Replacements in a nanobody against a cofactor biosynthesis protein

The starting design is a 124-residue nanobody that rests its CDR2 and CDR3 loops against a dinitrogenase iron-molybdenum cofactor biosynthesis protein from Eubacteriales.

Target: MTYRVALASSDGIVVNRHFGKSEKFQIYEVNDEHEAKFIEERENTPSCQEFEHSEEALLKTIKVIKDCRVVFVSRIGAGAYDELRRHGIEAFEMVREVNEIIEKLKKTNIKYLS

Starting design: QVQLQESGGGLVQAGGSLRLSCAASGRTVSDYGTGWFRQAPGKEREFVAAVSGRFGSTYYADSVKGRFTISRDNAKNTVFLQMNSLKPEDTAVYYCAGGDFLGGGLARFFFDYWGKGTQVTVSS

Folding the sequences together gives this model.
């Protein structure tokens, strides 16, 4: 069994972006054999853009990561947090190295998701 | 440096109540997730309850839901666990823990700081 994780990072090294301002997500896949691998970097149009309704832009960002169970960001607003949860995606606020987060996830058990 | 100090444990009869306190220093409970775990002899440490930092969202293990309440006092930098309707099965050492926590099941794995624990004993 595997699950995917999105990390809001401008440099692929540190989680350093607000969810609503994220232009890139790092995607990792984690399994219950204590393994993780980088899948891809996904581009995103930030949900706080001037010319889109915030709700529509939020839903577009969620679609970019809809195959993920978890997203790590430096900050997230209450509305975005609630909307992610309604789509089965848990958000975590932390400013940490991507590798540190991934190593902690490798030590978890997927049954604790949900 | 982050330090967590539990207090409020003791001996209580089944059906009774206790209130545990966790005083934090080095970081604020308004910005920092705080939770309670417990460990009975011969068993694995298990999650009890947590409150997230920024949103103040609360989470409970199924075994304590409806009986235990987690809360915080930001001015005192302290988190509380109110334990009502106590059962002998609640007997354990209770640990306060701190970490980068918002919510969800994975949150229980991102606690980095731990207190020394306080004993709760529920007699029948």
């Amino acid at each position: 069994m595997t699950y995917r994780v999105a990390l809001a990072s401008s440099d692929g090294i540190v989680v350093n972006r607000h969810f609503g301002k994220s232009e890139k997500f790092q995607i990792y896949e984690v399994n219950d054999e204590h393994e993780a691998k980088f899948i891809e970097e996904r581009e995103n149009t930030p949900s706080c853009q001037e010319f889109e309704h915030s709700e529509e832009a939020l839903l577009k960002t969620i679609k970019v990561i809809k195959d993920c169970r978890v997203v790590f960001v430096s900050r997230i607003g209450a509305g975005a947090y609630d909307e992610l949860r309604r789509h089965g995606i848990e958000a975590f606020e932390m400013v940490r190295e991507v590798n540190e987060i991934i190593e902690k996830l490798k030590k978890t058990n997927i049954k604790y998701l949900s | 440096q982050v330090q967590l100090q539990e207090s409020g444990g003791g001996l209580v009869q089944a059906g009774g109540s206790l209130r545990l306190s966790c005083a934090a220093s080095g970081r604020t409970v308004s910005d920092y997730g705080t939770g309670w775990f417990r460990q009975a002899p011969g068993k694995e440490r298990e999650f009890v309850a947590a409150v997230s930092g920024r949103f103040g969202s609360t989470y409970y293990a199924d075994s304590v839901k409806g009986r235990f309440t987690i809360s915080r006092d930001n001015a005192k930098n302290t988190v509380f666990l109110q334990m009502n309707s106590l059962k002998p099965e609640d007997t354990a050492v209770y640990y306060c823990a701190g970490g980068d926590f918002l919510g969800g099941g994975l949150a229980r794995f991102f606690f980095d700081y731990w207190g020394k624990g306080t004993q709760v004993t529920v007699s029948s």

Numbering is sequential along each chain, with no antibody scheme. In CDR2, Arg54 forms a salt bridge with target Glu93, and Phe55 lies against target Ala78 and Tyr81. In CDR3, Leu102, Leu106 and Phe110 cover a largely hydrophobic surface around target Phe92 and Met94, while Asp112 pairs with target Arg96 and Lys104.

All structures and binding changes here are computed, not measured. Each variant is made from the best design so far, called the reference.

Binder Phe109, in CDR3, touches target Thr108 and Tyr112. What happens to affinity with F109W?

Result: Predicted affinity holds steady, and the reference stays. Tryptophan meets target Leu105 and Thr108, apparently trading one contact for a comparable one.

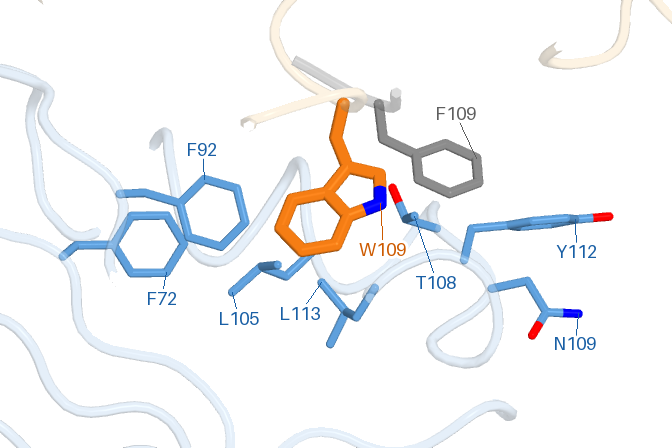
F109W near target Leu105, Thr108 and Tyr112, with the old side chain gray, the new orange and target residues blue. In every panel, a dashed line is a polar contact in that particular model; the discussion ignores those that don't recur across predictions.

Binder Ser57 in CDR2 has no steady contact, and Ala107 in CDR3 grazes target Phe92. Are S57N and A107S together favourable?

Result: Yes, predicted binding improves, and both are carried forward. Asn57 hydrogen-bonds to target Tyr81, and Ser107 to target Thr108. Either new bond could explain the gain.

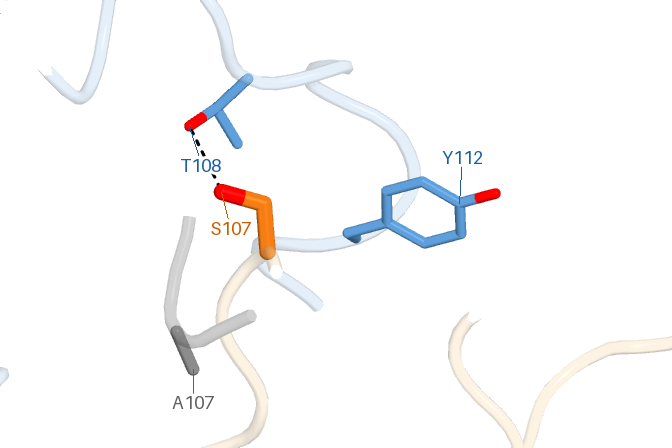
A107S near target Thr108 and Tyr112, with the old binder laid onto the new pose.

Binder Tyr59 in CDR2 hydrogen-bonds to target Tyr81, Arg85 and Glu90, while Phe110 contacts target Met94, Lys104 and Leu105. Would Y59R with F110L bind better or worse?

Result: Worse, by prediction. Arg59 pairs with target Glu90 but approaches the positive Arg85, and Leu110 retains only target Lys104. Repulsion and reduced packing may both contribute.

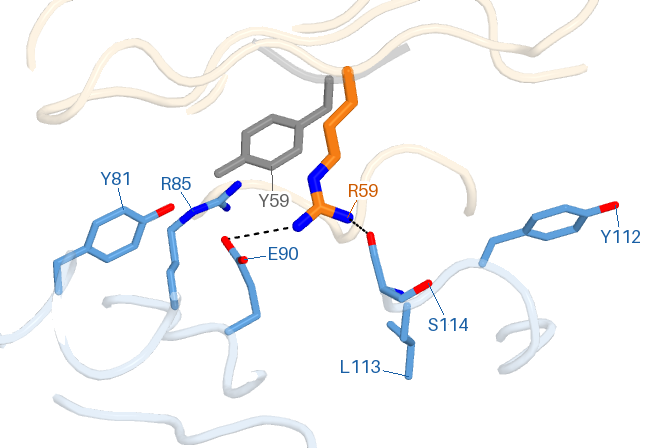
Y59R near target Tyr81, Arg85 and Glu90.

Binder Asp31 in CDR1 lacks a steady partner. In CDR3, Asp100 skims target Glu93, Met94 and Arg96, and Leu106 rests on target Phe92. How does affinity respond to D31E, D100P and L106Q?

Result: Predicted affinity rises, making this the reference. Glu31 forms a salt bridge with target Arg75, Pro100 meets target Met94, and Gln106 lies against target Tyr112, their backbones hydrogen-bonded. Proline may also stiffen the loop, but the contributions cannot be separated.

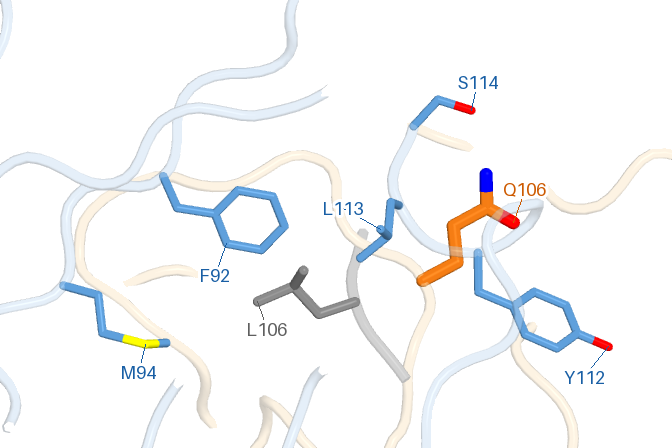
L106Q near target Phe92, Tyr112 and Ser114.

Binder Val29, in CDR1, makes no lasting target contact. Is V29I a favourable replacement?

Result: It is predicted to be neutral and is not kept. Isoleucine also finds no partner, which probably explains why its extra carbon matters little.

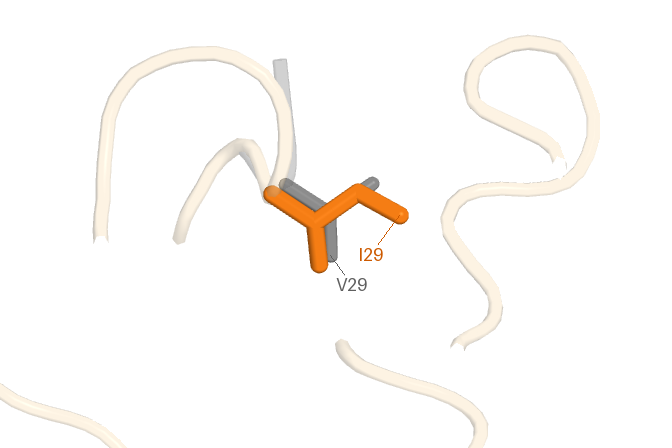
V29I, with no target residue close enough to draw.

Binder Asn57 now only brushes target Tyr81 and Arg85. Phe109 touches target Lys107 and hydrogen-bonds through its backbone to target Lys104. Does N57R with F109W bind better or worse than the reference?

Result: Worse; computed binding drops. Arg57 gains a salt bridge with target Asp82, while Trp109 exchanges the earlier contacts for a backbone bond with target Tyr112. The bridge may not repay that rearrangement.

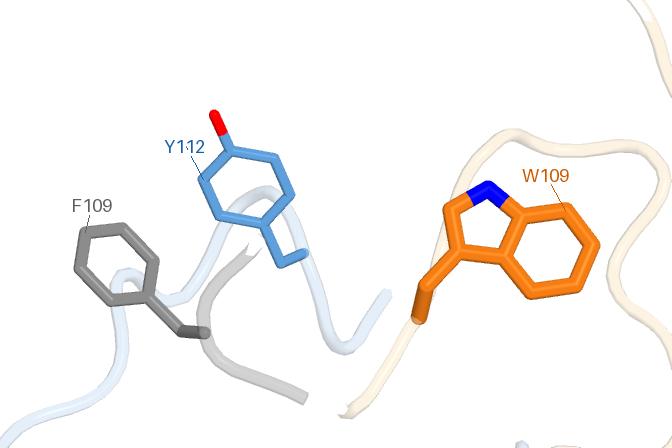
F109W near target Tyr112, with the old binder laid onto the new pose.

Binder Gly105, in CDR3, lightly contacts target Phe92, Tyr112 and Leu113. What does G105F do to affinity?

Result: Predicted affinity is about the same, so glycine stays. The ring settles against target Phe72, Phe92 and Leu113, suggesting that extra hydrophobic contact here is not enough.

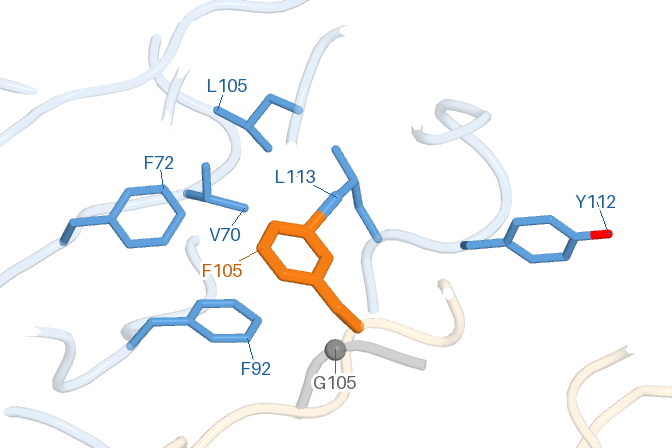
G105F near target Phe72, Phe92 and Leu113.

Binder Asn57 still sits at the edge of target Tyr81 and Arg85. Is N57W favourable?

Result: No, predicted binding is far worse. Tryptophan lies against target Ala78 and Tyr81, but the pose shifts, breaking CDR3 hydrogen bonds to target Thr108 and Tyr112. Accommodating the large ring seems to cost contacts elsewhere.

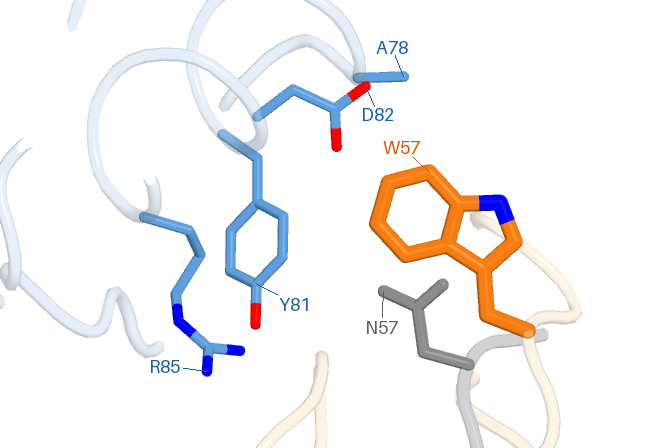
N57W near target Ala78, Tyr81 and Arg85.

Binder Phe101, in CDR3, leans on target Glu93. Would the F101K variant bind better or worse?

Result: Better, by prediction, and it becomes the reference. Lys101 sits near the like-charged target Arg75, which does not explain the gain. The benefit may be indirect, since binder Arg54 and Asn57 now fit against target Glu93 and Tyr81, respectively.

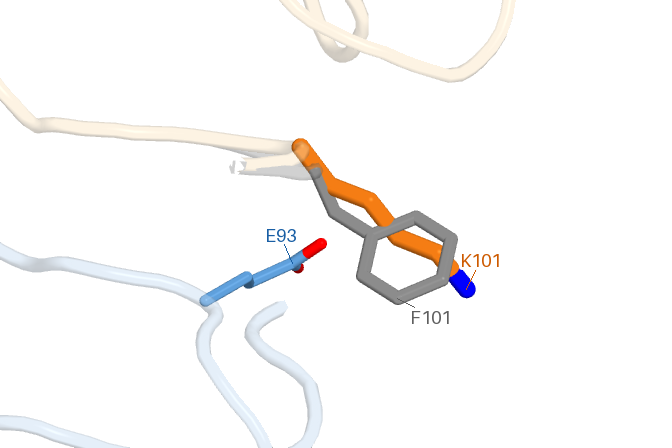
F101K near target Glu93.

Binder Gln106 and Ser107 both make backbone hydrogen bonds with target Tyr112, and Ser107 also bonds to target Thr108. What happens to affinity with Q106L and S107V?

Result: Predicted affinity falls steeply. Leu106 moves onto target Phe92 and Leu113, Val107 has no steady partner, and binder Leu102 loses its backbone bond to target Glu93. The polar pair probably helps position the loop.

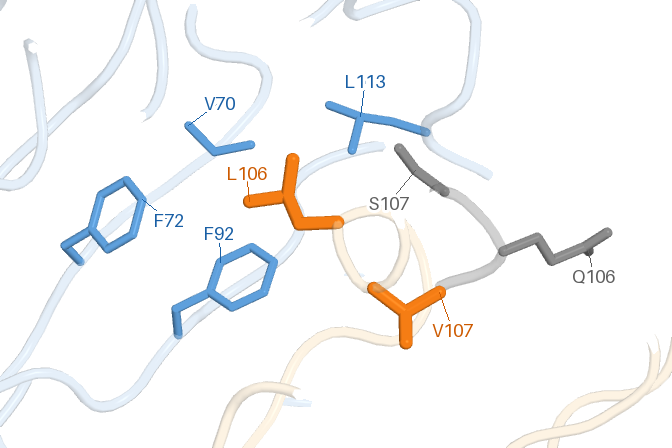
Q106L and S107V near target Phe92 and Leu113, with the old binder laid onto the new pose.

Binder Gly103, in CDR3, skims the target strand at Glu90, Ala91 and Phe92. Does G103R favour binding?

Result: No, it is predicted to be strongly unfavourable. The variant cannot be placed reliably, so its contacts offer no explanation. Arginine may simply be too large here.

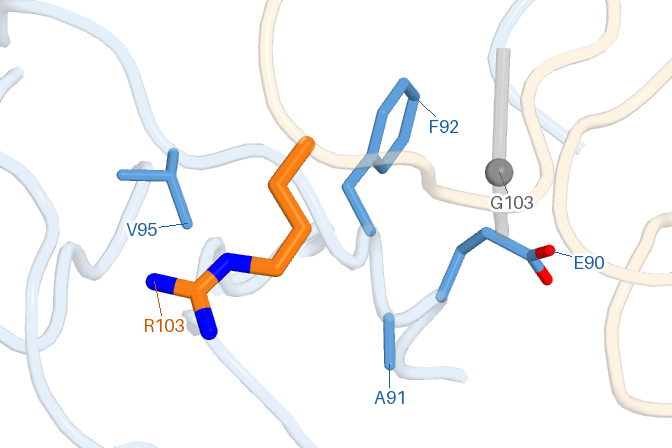
G103R near target Glu90, Ala91 and Phe92, with the variant laid onto the earlier design's pose.

With binder Gly103 still beside that strand, would G103W bind better or worse?

Result: Worse; modelled binding drops. Tryptophan reaches target Phe72, Phe92 and Met94, but CDR2 loses contacts with target Tyr81, Glu90 and Glu93. Glycine's size or flexibility may let both loops seat together.

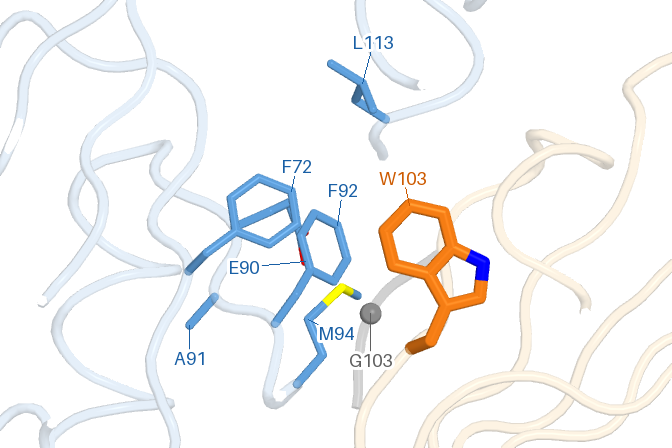
G103W near target Phe72, Phe92 and Met94.

Binder Pro100 rests on target Met94, and Gln106 holds target Tyr112. How does affinity change with P100A and Q106L?

Result: Predicted affinity falls sharply. The pose shifts, Ala100 loses steady contact, Leu106 only grazes the target, and binder Leu102 releases target Tyr81 and Glu93. Either replacement could have disturbed the shape of CDR3.

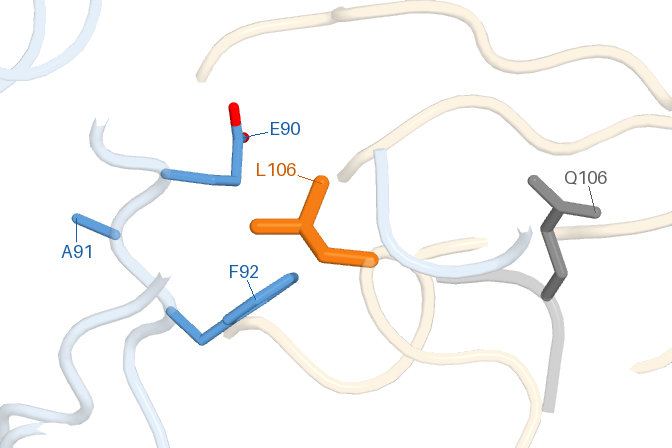
Q106L near target Glu90, Ala91 and Phe92, with the old binder laid onto the new pose.

Binder Gly105 now brushes only target Tyr112, while Phe109 engages target Lys104 and Lys107. Are G105L and F109W favourable together?

Result: Yes, predicted binding improves, and both enter the reference. Leu105 of the binder has no steady contact. Trp109 keeps the old contacts and adds a hydrogen bond to the backbone of target Lys107, although bonds to target Glu90 and Tyr112 are lost elsewhere. F109W alone was neutral earlier, so any benefit from it probably depends on the surrounding loop.

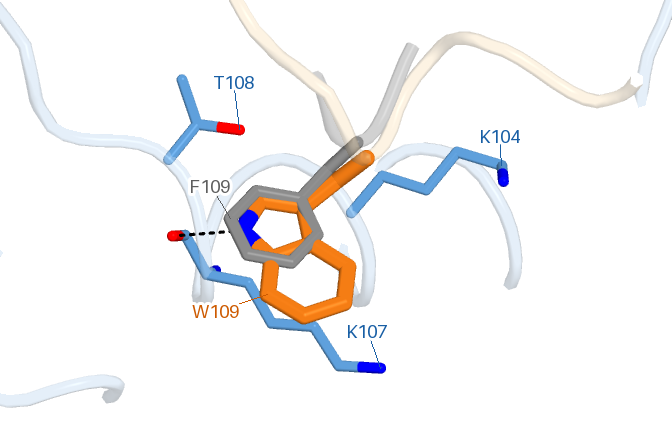
F109W near target Lys104, Lys107 and Thr108.

Binder Gly103 grazes target Ala91 and Phe92, and Trp109 bonds to target Lys104 and Lys107. Does G103Y with W109Q bind better or worse?

Result: Far worse, by prediction. Tyr103 scarcely reaches target Phe92, Gln109 touches both lysines but lacks the bond to target Lys107, and binder Leu102 loses its backbone bond. Earlier variants cast suspicion on replacing Gly103, though W109Q may contribute.

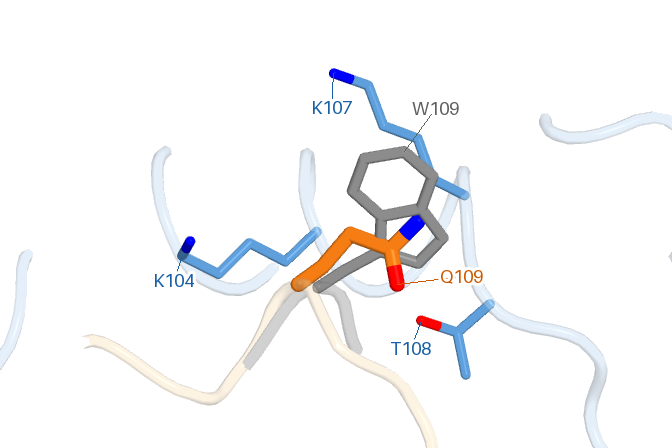
W109Q near target Lys104, Lys107 and Thr108.

Binder Leu102 fits against target Tyr81 and Glu93, pairing backbones with the latter. What happens to affinity with L102M?

Result: Predicted affinity falls. Methionine keeps these contacts and adds target Ala91, so the contacts do not explain the loss. Its more flexible chain may cost more to immobilise.

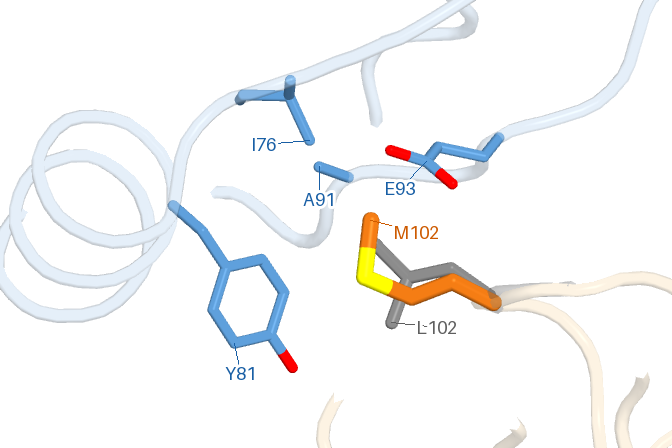
L102M near target Tyr81, Ala91 and Glu93.

Binder Leu102 holds target Tyr81 and Glu93, Ser107 bonds to target Thr108, and Phe110 covers target Phe72, Met94, Lys104 and Leu105. Is combining L102M, S107G and F110M favourable?

Result: No, predicted binding is much weaker. Met102 spreads more widely but loses the backbone bond, Gly107 has no hydroxyl to offer, and Met110 retains only target Lys104 and Leu105. The drop exceeds that of L102M alone, suggesting that one or both other replacements add harm.

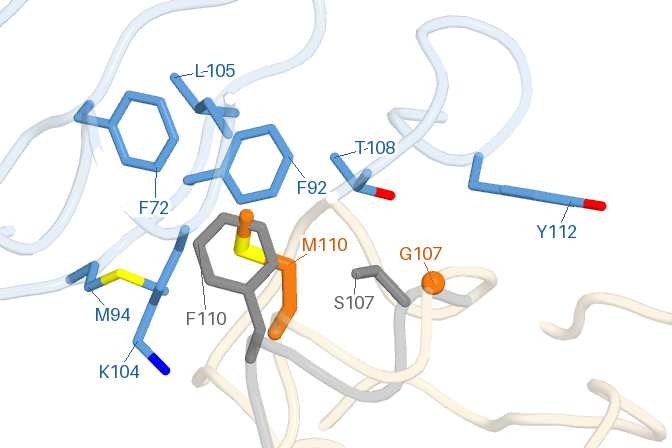
F110M and S107G near target Phe72, Met94, Leu105 and Thr108.

Binder Arg54 pairs with target Glu93 and bonds to the backbone of target Ile76. Asn57 bonds to target Tyr81, and Phe110 covers the patch around target Phe72 and Leu105. Would R54Y, N57R and F110L together bind better or worse?

Result: Far worse; computed binding drops steeply. Tyr54 hardly reaches target Glu93, Arg57 lies against target Tyr81 and the like-charged Arg85, and Leu110 touches target Phe92, Met94 and Lys104 but misses Phe72 and Leu105. The lost salt bridge, repulsion and altered packing are all plausible causes.

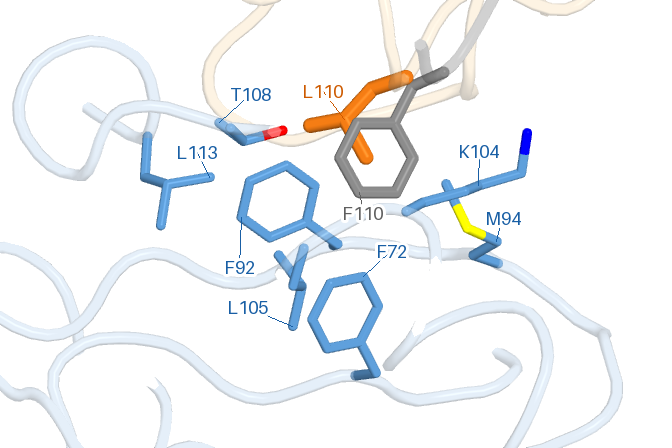
F110L near target Phe72, Phe92, Met94 and Lys104.

The best design carries D31E, S57N, D100P, F101K, G105L, L106Q, A107S and F109W. It is predicted to bind far better than the start, with a confidently modelled interface.

Final design: QVQLQESGGGLVQAGGSLRLSCAASGRTVSEYGTGWFRQAPGKEREFVAAVSGRFGNTYYADSVKGRFTISRDNAKNTVFLQMNSLKPEDTAVYYCAGGPKLGGLQSRWFFDYWGKGTQVTVSS

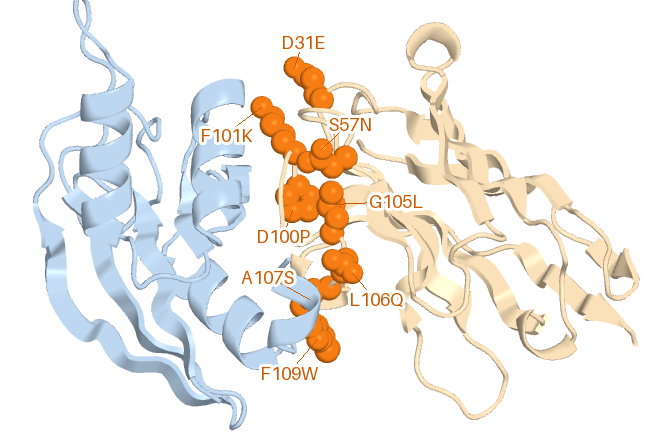
The final complex, with the target pale blue, the binder pale orange and side chains that differ from the start as orange spheres.

The predictions favour a CDR3 that combines hydrophobic packing with well-placed hydrogen bonds. Pro100 and aromatic Phe110 cover target Met94, while branched Leu102 touches target Tyr81 and pairs backbones with target Glu93. Polar Gln106 and Ser107, along with Trp109, hold the target's C-terminal stretch, and acidic Asp112 meets target Arg96. In CDR2, the favoured arrangement has basic Arg54 at target Glu93, with aromatic Phe55 and small, polar Asn57 at target Tyr81. Many of these preferences rest on combined replacements or on contacts alone.

The clearest things to avoid in the binder are bulky residues at 103, tryptophan at 57 and methionine at 102, each predicted to weaken binding by itself. Combinations that restore Leu106, introduce Arg57 or replace Phe110 also fare poorly. Overall, the predictions favour keeping both loops seated over adding packing at the expense of existing hydrogen bonds.